Mutating a nanobody against muconolactone Delta-isomerase

The target, muconolactone Delta-isomerase: MLFMVKIVVRLPGDWPKEKLEQINKSETARSMQFVKEGKLKRIFRIVGQRANFSIWEVNSPEELHATLTSLPLHPYMDVSVFPIMKHTTTEAWEAAHGAMPPFQ

The starting nanobody, numbered sequentially along its chain: QVQLVESGGALVQPGGSLRLSCAASGFTFDIFDMRWYRQAPGKEREWVAGIILIGSVTSYEDSVEGRFTISRDDARNTVYLQMNSLKPEDTAVYYCAAQTLSGGRPSNTYWGQGTQVTVSS

The two are predicted to dock like this:
């Protein structure tokens, strides 16, 4: 099952720089593990914000919930989840031209 | 009622070791972020180390990294600060703090009463 996820992170203003740096490193390492497991397919920075859009492939909504709530900063996250699927335009392009053009 | 009790503060010689404990009660399902702070006489309270209990993510202030280790014991609802290679500059009152959750969101921060650590010849 495919999901588009929006995550906005709002941290306390009183976190020391060293704490923030070390936690960011740990969050990145965990996200990279989900990429290796085939769960996190794409992730994009929302420009100018501590926020992202990401595409997840998991077996169920329950698995997605468990995955997202396992993130160390989950309590500071506003999470929006959208079930998604392949669009008919993508199907038609792939049938006629092969893979969709890559992002620039 | 949320309560944090620090223990283990003592007088030690430079280069010595000490383990502080912070026993937590009244919020085991609501604990999220546990922290150690310290305050030397005439100085502001400063963050030393923390643990985010989700994923056991630890963090340290630069001057203590490699010497201090924060850890947890979920069975006892206790967080530890192992302090090695102690220096006179580590002399302070050490405070435990915890941030709790309410409705899955960060809520109040609670403080213990502190424990004195003195590093002196």
């Amino acid at each position: 099952m495919l999901f588009m996820v929006k995550i906005v992170v709002r941290l306390p203003g009183d976190w020391p720089k060293e704490k923030l740096e070390q936690i960011n490193k740990s969050e990145t390492a965990r996200s990279m593990q989900f990429v290796k497991e085939g769960k996190l397919k794409r992730i994009f920075r929302i420009v100018g914000q501590r926020a992202n859009f990401s595409i997840w492939e998991v077996n169920s909504p329950e698995e997605l919930h468990a995955t997202l709530t396992s993130l160390p900063l989950h309590p500071y996250m506003d999470v929006s989840v959208f079930p998604i699927m392949k669009h008919t335009t993508t199907e038609a392009w792939e049938a006629a031209h092969g893979a969709m053009p890559p992002f620039q | 009622q949320v309560q944090l009790v620090e223990s283990g503060g003592a007088l030690v010689q430079p280069g010595g070791s000490l383990r502080l404990s912070c026993a937590a009660s009244g919020f085991t399902f609501d604990i999220f972020d546990m922290r150690w702070y310290r305050q030397a006489p005439g100085k502001e309270r400063e963050w030393v180390a923390g643990i985010i209990l989700i994923g056991s993510v630890t963090s340290y202030e630069d001057s203590v990294e490699g010497r201090f280790t924060i850890s947890r014991d979920d069975a006892r609802n206790t967080v530890y600060l192992q302090m090695n290679s102690l220096k006179p500059e580590d002399t302070a009152v050490y405070y435990c703090a915890a941030q709790t959750l309410s409705g899955g969101r960060p809520s109040n921060t609670y403080w213990g009463q502190g424990t004195q650590v003195t590093v002196s010849s």

All structures and binding effects described here are computed predictions, and none has been measured.

1. What happens if the starting nanobody, our first reference, changes phenylalanine 32 to tyrosine in CDR1, with glutamine 99 to glutamate and arginine 105 to lysine in CDR3? It is predicted to bind far more weakly. In the reference, Phe32 rests on target Pro75 and Tyr76, Gln99 hydrogen-bonds to that tyrosine, and Arg105 both bonds to the target's Met77 backbone and forms a salt bridge with its Asp78. The variant has no reliable pose, so we cannot tell which contact suffers.

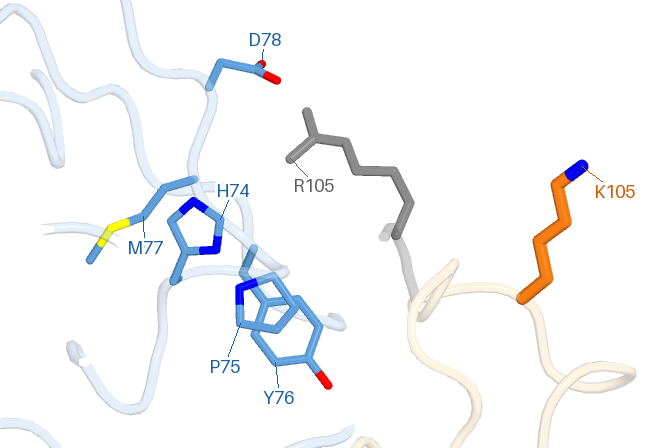
Arginine 105 (gray) to lysine (orange), overlaid on the reference pose beside target Met77 and Asp78 (blue). Only one of the repeated predictions is pictured each time, with dashes for its possible hydrogen bonds; the text goes by what most predictions agree on, which may be fewer bonds.

2. What about only glutamine 99 to glutamate and arginine 105 to lysine? This pair is also computed to be strongly unfavorable, so the loss does not require Tyr32. Lysine keeps the charge but lacks arginine's forked set of hydrogen-bond donors, while glutamate puts a charge on a neutral partner of target Tyr76. Either could matter, and no dependable pose settles it.

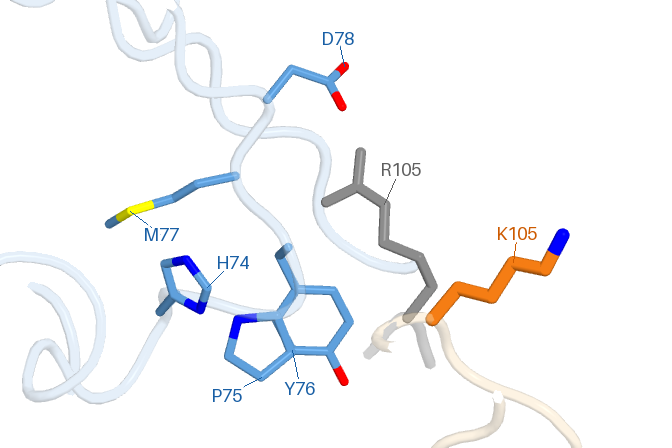
Arginine 105 to lysine on the reference pose, with target His74 through Asp78.

3. Suppose we change arginine 35 to isoleucine in CDR1, with glycine 104 to leucine and arginine 105 to glycine in CDR3? Predicted binding is much weaker, and the nanobody's placement is uncertain. Removing Arg35 should ease repulsion from target Lys19, and Gly104 only grazes target Pro75. Losing the Arg105 salt bridge plausibly outweighs any relief, though the other mutations may contribute.

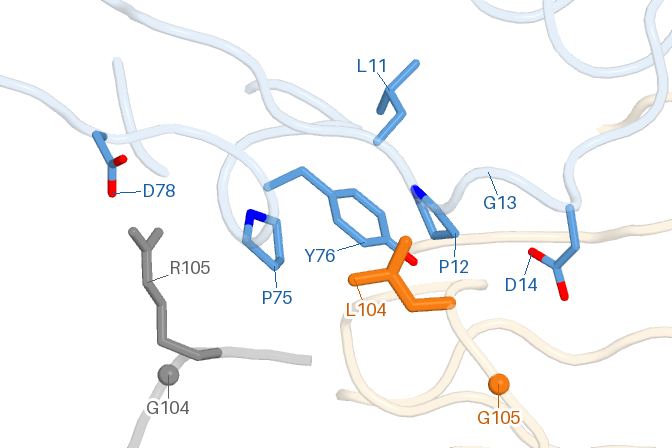
Arginine 105 to glycine and glycine 104 to leucine on the reference pose, near target Pro75 and Asp78.

4. How does serine 59 to glutamate in CDR2 fare alongside glutamine 99 to phenylalanine? The combination is computed to be very unfavorable. Ser59 lies against target Lys19 and Gln22, where an acid might pair with the lysine but also be repelled by target Glu18. Phenylalanine cannot keep the side-chain hydrogen bond to target Tyr76. Without a trustworthy pose, these explanations remain inferences.

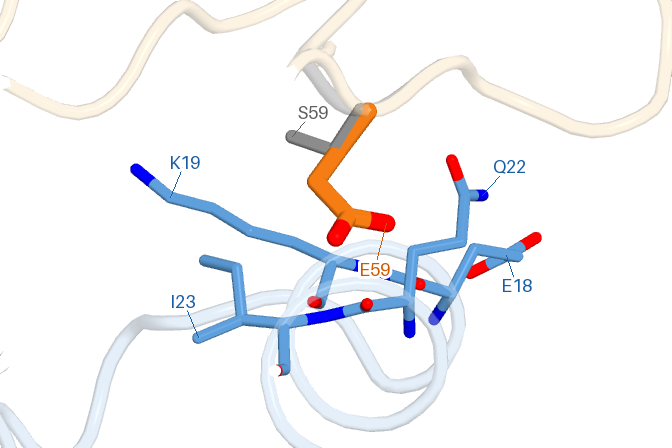
Serine 59 to glutamate on the reference pose, beside target Glu18, Lys19 and Gln22.

5. What follows from phenylalanine 32 to proline, plus threonine 58 to lysine in CDR2? The variant is predicted to bind far more weakly and finds no convincing position. Thr58 merely brushes target Gln22, so suspicion falls more on the proline, which takes an aromatic ring away from target Pro75 and Tyr76 and constrains the CDR1 backbone.

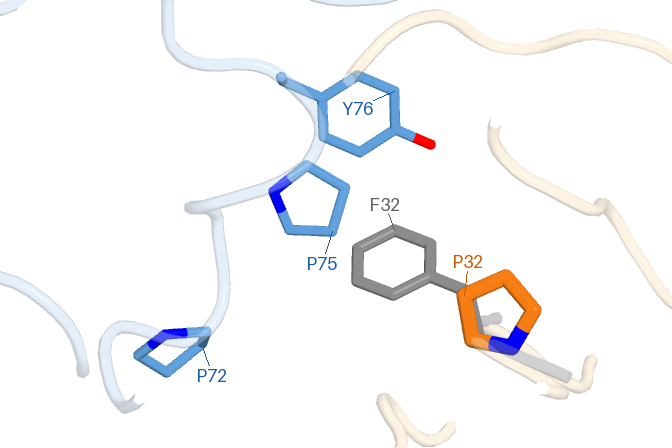
Phenylalanine 32 to proline on the reference pose, with target Pro72, Pro75 and Tyr76.

6. And if CDR3 takes glycine 104 to asparagine, arginine 105 to asparagine and proline 106 to glycine? The computed effect is sharply unfavorable, with no clear binding geometry. Asparagine cannot form a salt bridge with target Asp78, and glycine lacks the ring that Pro106 lays against target Pro75 and Tyr76. The loop may also change shape.

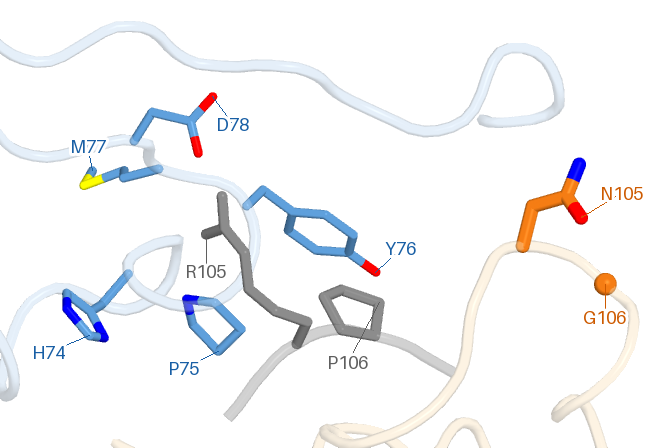
Arginine 105 to asparagine and proline 106 to glycine on the reference pose, with target Pro75, Tyr76 and Asp78.

7. What would you expect from phenylalanine 32 to methionine, arginine 35 to glutamine and, in CDR2, isoleucine 54 to valine? Binding is predicted to be much weaker. Ile54 sits against target Ser70, Pro72 and Pro75, next to the patch that Phe32 covers. Shortening one side chain and making the other flexible may loosen that fit, but the new pose is too uncertain to show it.

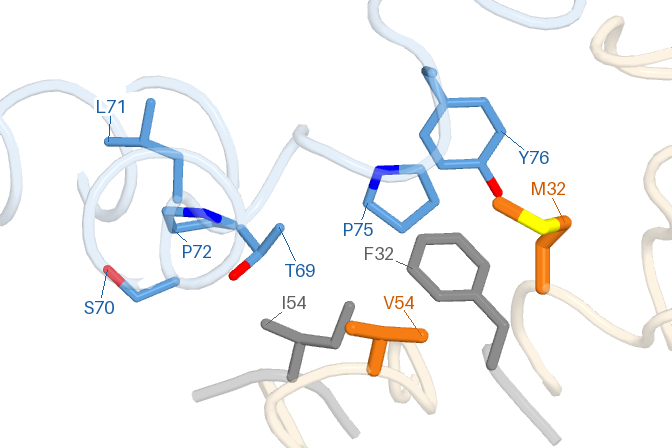
Isoleucine 54 to valine and phenylalanine 32 to methionine, with target Ser70, Pro72, Pro75 and Tyr76.

8. Where do valine 57 to glutamine in CDR2 and proline 106 to valine lead? Together they are computed to be highly unfavorable, leaving no credible pose. Val57 touches target Ser26 and Pro72, a spot that may not suit a longer, polar side chain. Valine at 106 stays nonpolar but gives up the rigid ring facing target Pro75 and Tyr76.

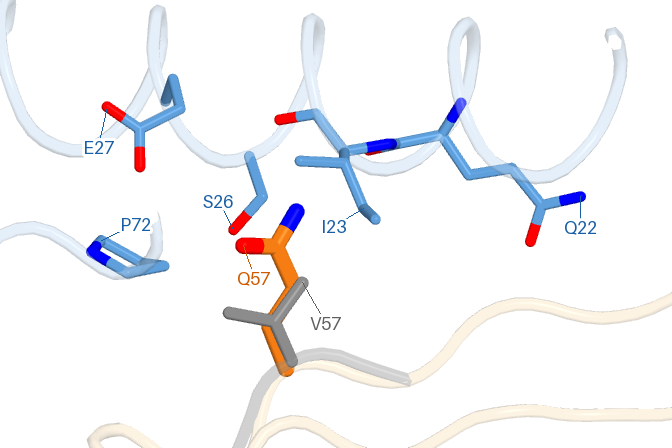
Valine 57 to glutamine on the reference pose, near target Ile23, Ser26 and Pro72.

9. How does CDR1 respond to phenylalanine 32 to arginine and aspartate 33 to threonine? The nanobody is predicted to bind far more weakly and cannot be placed reliably. Threonine cannot replace the salt bridge from Asp33 to target Lys19, and arginine brings a charge to a ring-lined patch. Both make the loop more positive, which probably suits that lysine poorly.

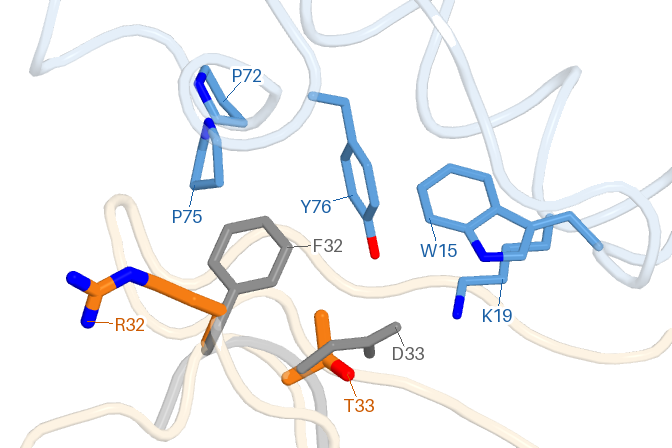
Aspartate 33 to threonine and phenylalanine 32 to arginine on the reference pose, with target Lys19, Pro75 and Tyr76.

10. What of phenylalanine 32 to leucine with glycine 104 to aspartate? This is computed to be strongly unfavorable. Leucine could in principle still cover target Pro75 and Tyr76, and Gly104 hardly meets the target, so the old contacts explain little and no firm new ones emerge. The loop may need glycine's backbone freedom.

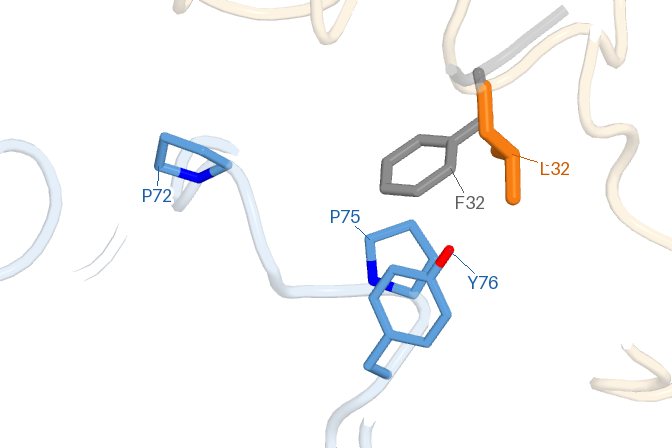
Phenylalanine 32 to leucine on the reference pose, beside target Pro72, Pro75 and Tyr76.

11. Suppose we try phenylalanine 32 to asparagine and aspartate 33 to glutamate? The variant is predicted to bind more tightly and becomes the reference, carrying both mutations forward. Asn32 trades ring packing for a hydrogen bond to target Tyr76, and Glu33 keeps the salt bridge with target Lys19, although Ile54 loses touch with target Pro75. The new bond or glutamate's longer reach could account for the gain, and this trial does not separate them.

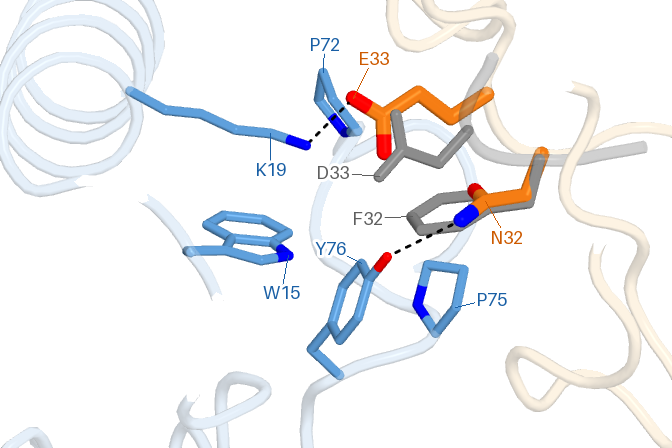
Phenylalanine 32 to asparagine and aspartate 33 to glutamate, with target Lys19, Pro75 and Tyr76.

12. What comes of asparagine 32 to tyrosine, threonine 58 to isoleucine and serine 59 to tryptophan? The set is computed to be favorable, and all three pass into the new reference. Tyr32 gives up the hydrogen bond to target Tyr76, but lies against that residue and target Pro75 while bonding to the target's Pro72 backbone. Trp59 keeps serine's contacts with target Lys19 and Gln22 and extends to target Pro16, whereas Ile58 still only skims target Gln22. Elsewhere, Ile54 regains target Pro75 and Val57 reaches target Gln22. In exchange, the binder's Trp47, Ile52 and Tyr60 lose their respective contacts with target Lys19, Pro72 and Gln22. The broad aromatic surfaces probably outweigh those losses, though no single mutation can be credited.

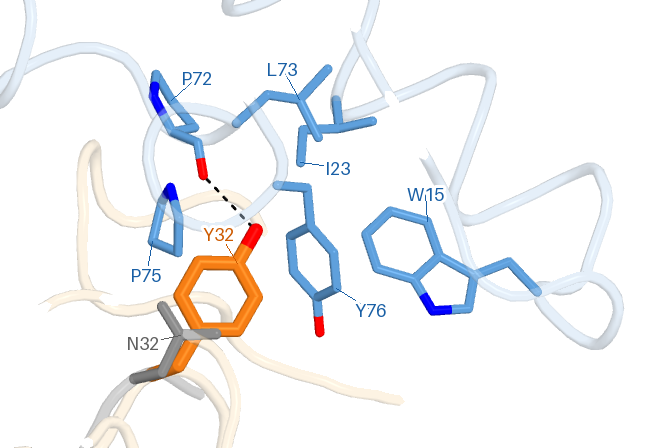
Asparagine 32 to tyrosine, with target Pro72, Pro75 and Tyr76.

13. How do isoleucine 54 to valine and tryptophan 59 to serine compare with this reference? The pair is predicted to bind much more weakly, without a well-defined pose. Both side chains shrink, one facing target Ser70, Pro72 and Pro75, the other target Pro16, Lys19 and Gln22. Less surface is likely buried at both sites.

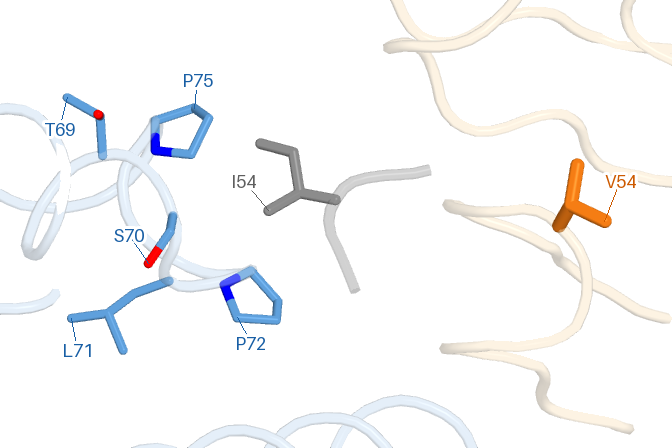
Isoleucine 54 to valine on the reference pose, beside target Ser70, Pro72 and Pro75.

14. What if we change valine 57 to histidine and, in CDR3, leucine 101 to valine? The computed outcome is very unfavorable. Val57 now nestles among target Gln22, Ile23, Ser26 and Pro72, where a larger, polar ring may fit badly. A shorter residue at 101 may fall short of target Pro75, which leucine touches. The modelled pose is too doubtful to confirm either idea.

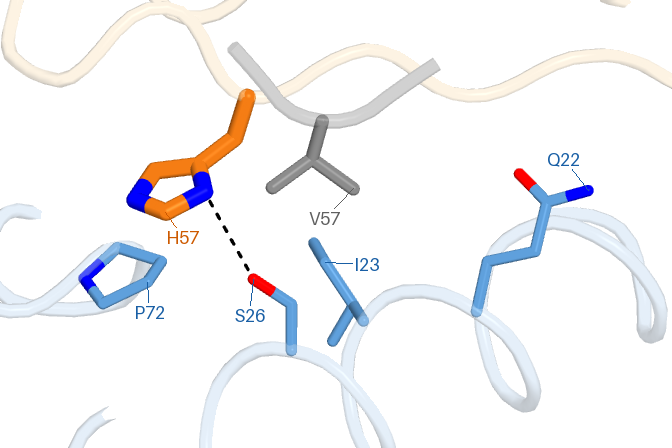
Valine 57 to histidine among target Gln22, Ile23, Ser26 and Pro72.

15. What is the effect of tyrosine 32 to proline, tryptophan 59 to serine and arginine 105 to lysine? Predicted binding is far weaker, and the nanobody shifts. Pro32 retains only target Tyr76, and Ser59 only target Gln22. Lys105 leaves target Met77 and Asp78 for the like-charged target Arg10, while Ile52 loses target Ile23 and Ile54 loses target Ser70 and Pro72. Glu33 gains hydrogen bonds to target Trp15 and Tyr76, and Arg35 a salt bridge with target Asp14, but these apparently do not compensate.

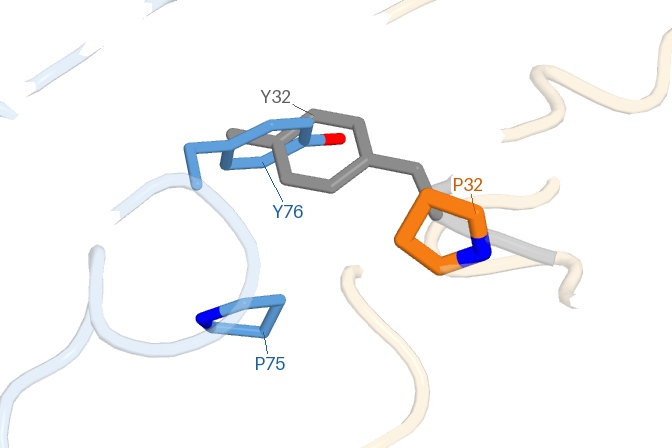
Tyrosine 32 to proline near target Pro75 and Tyr76, with the reference overlaid on the new pose.

16. And tyrosine 32 to proline with tryptophan 59 to serine, leaving Arg105 in place? This too is computed to be strongly unfavorable, and the pose again moves, so neither effect requires Lys105. Pro32 touches target Pro75 and Tyr76 but loses the bond to target Pro72, and Ser59 holds only target Gln22. Ile54 parts from target Ser70 and Pro72, and Val57 from target Gln22. Glu33 gains the same hydrogen bonds as before, again seemingly a poor exchange for the lost packing.

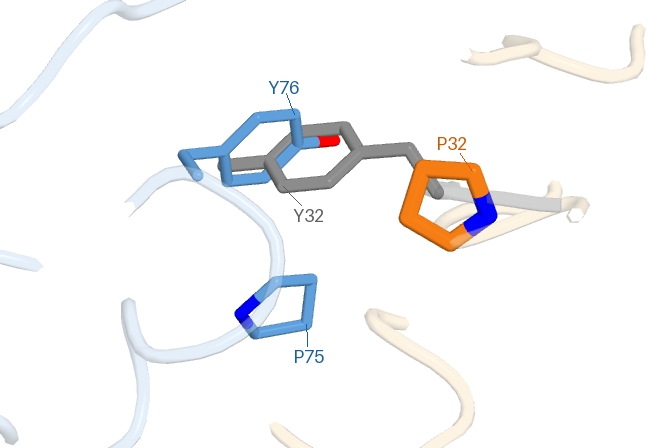
Tyrosine 32 to proline beside target Pro75 and Tyr76, with the reference placed on this variant's pose.

17. How about valine 57 to phenylalanine and tryptophan 59 to glutamate? The variant is predicted to bind much more weakly, and its position is unresolved. Phenylalanine may crowd the space that valine fills, while glutamate removes the broad ring from target Pro16 and Lys19 and brings an acid near target Glu18.

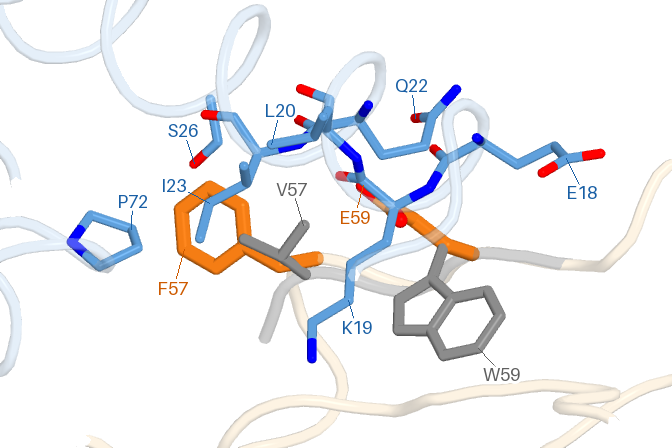
Valine 57 to phenylalanine and tryptophan 59 to glutamate on the reference pose, with target Glu18, Lys19, Gln22 and Pro72.

18. What happens with tyrosine 32 to phenylalanine and arginine 35 to proline? The pair is computed to be unfavorable, though less severely than the other losses. Phe32 keeps target Pro75 and Tyr76 and adds target Trp15, but has no hydroxyl for the bond to target Pro72. Pro35 escapes the repulsion from target Lys19 and makes no lasting contact, while Ile52 gains that lysine and Trp59 gains target Glu18. The cost may lie in the missing hydrogen bond or in backbone strain from proline.

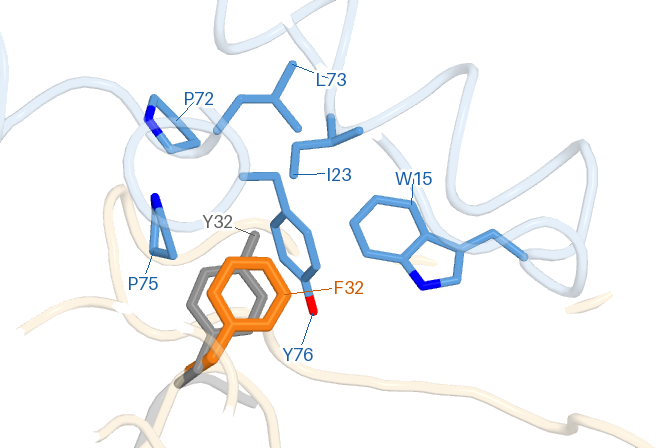
Tyrosine 32 to phenylalanine, with target Trp15, Pro72, Pro75 and Tyr76.

The best design overall comes from trial 12 and is predicted to bind far more tightly than the start. Its net mutations are phenylalanine 32 to tyrosine, aspartate 33 to glutamate, threonine 58 to isoleucine and serine 59 to tryptophan.

Its sequence: QVQLVESGGALVQPGGSLRLSCAASGFTFDIYEMRWYRQAPGKEREWVAGIILIGSVIWYEDSVEGRFTISRDDARNTVYLQMNSLKPEDTAVYYCAAQTLSGGRPSNTYWGQGTQVTVSS

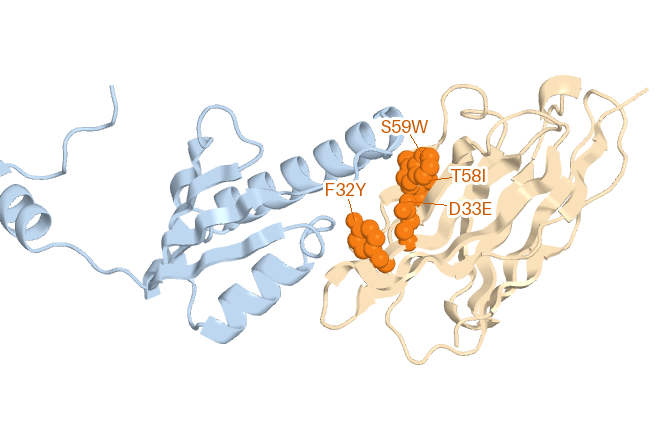
The final complex, with the target pale blue, the nanobody pale orange and the side chains that differ from the start as orange spheres.

So what does this target want from a binder? The predictions favor close, largely nonpolar cover of the target loop bearing Pro72, Pro75 and Tyr76, supplied by the binder's Tyr32, Ile54, Val57, Leu101 and Pro106. At binder position 32, both favorable trials use a side chain that hydrogen-bonds to this loop, and tyrosine adds ring packing as well. Along the target's neighboring helix, they favor an acid at 33 for target Lys19, a broad aromatic at 59 over target Pro16, Lys19 and Gln22, and aliphatic side chains at 52 and 57 against target Ile23. They also favor keeping arginine at 105 for target Met77 and Asp78.

The predictions disfavor combinations that shorten Ile54 or Leu101, enlarge Val57, put glutamate at 59, introduce proline at 32 or 35, or replace Gln99 or the binder's Gly104 to Pro106 stretch. Because every trial changes several residues, these preferences are inferences. Taken together, they favor keeping the salt bridges and snug packing intact while adding contacts around them.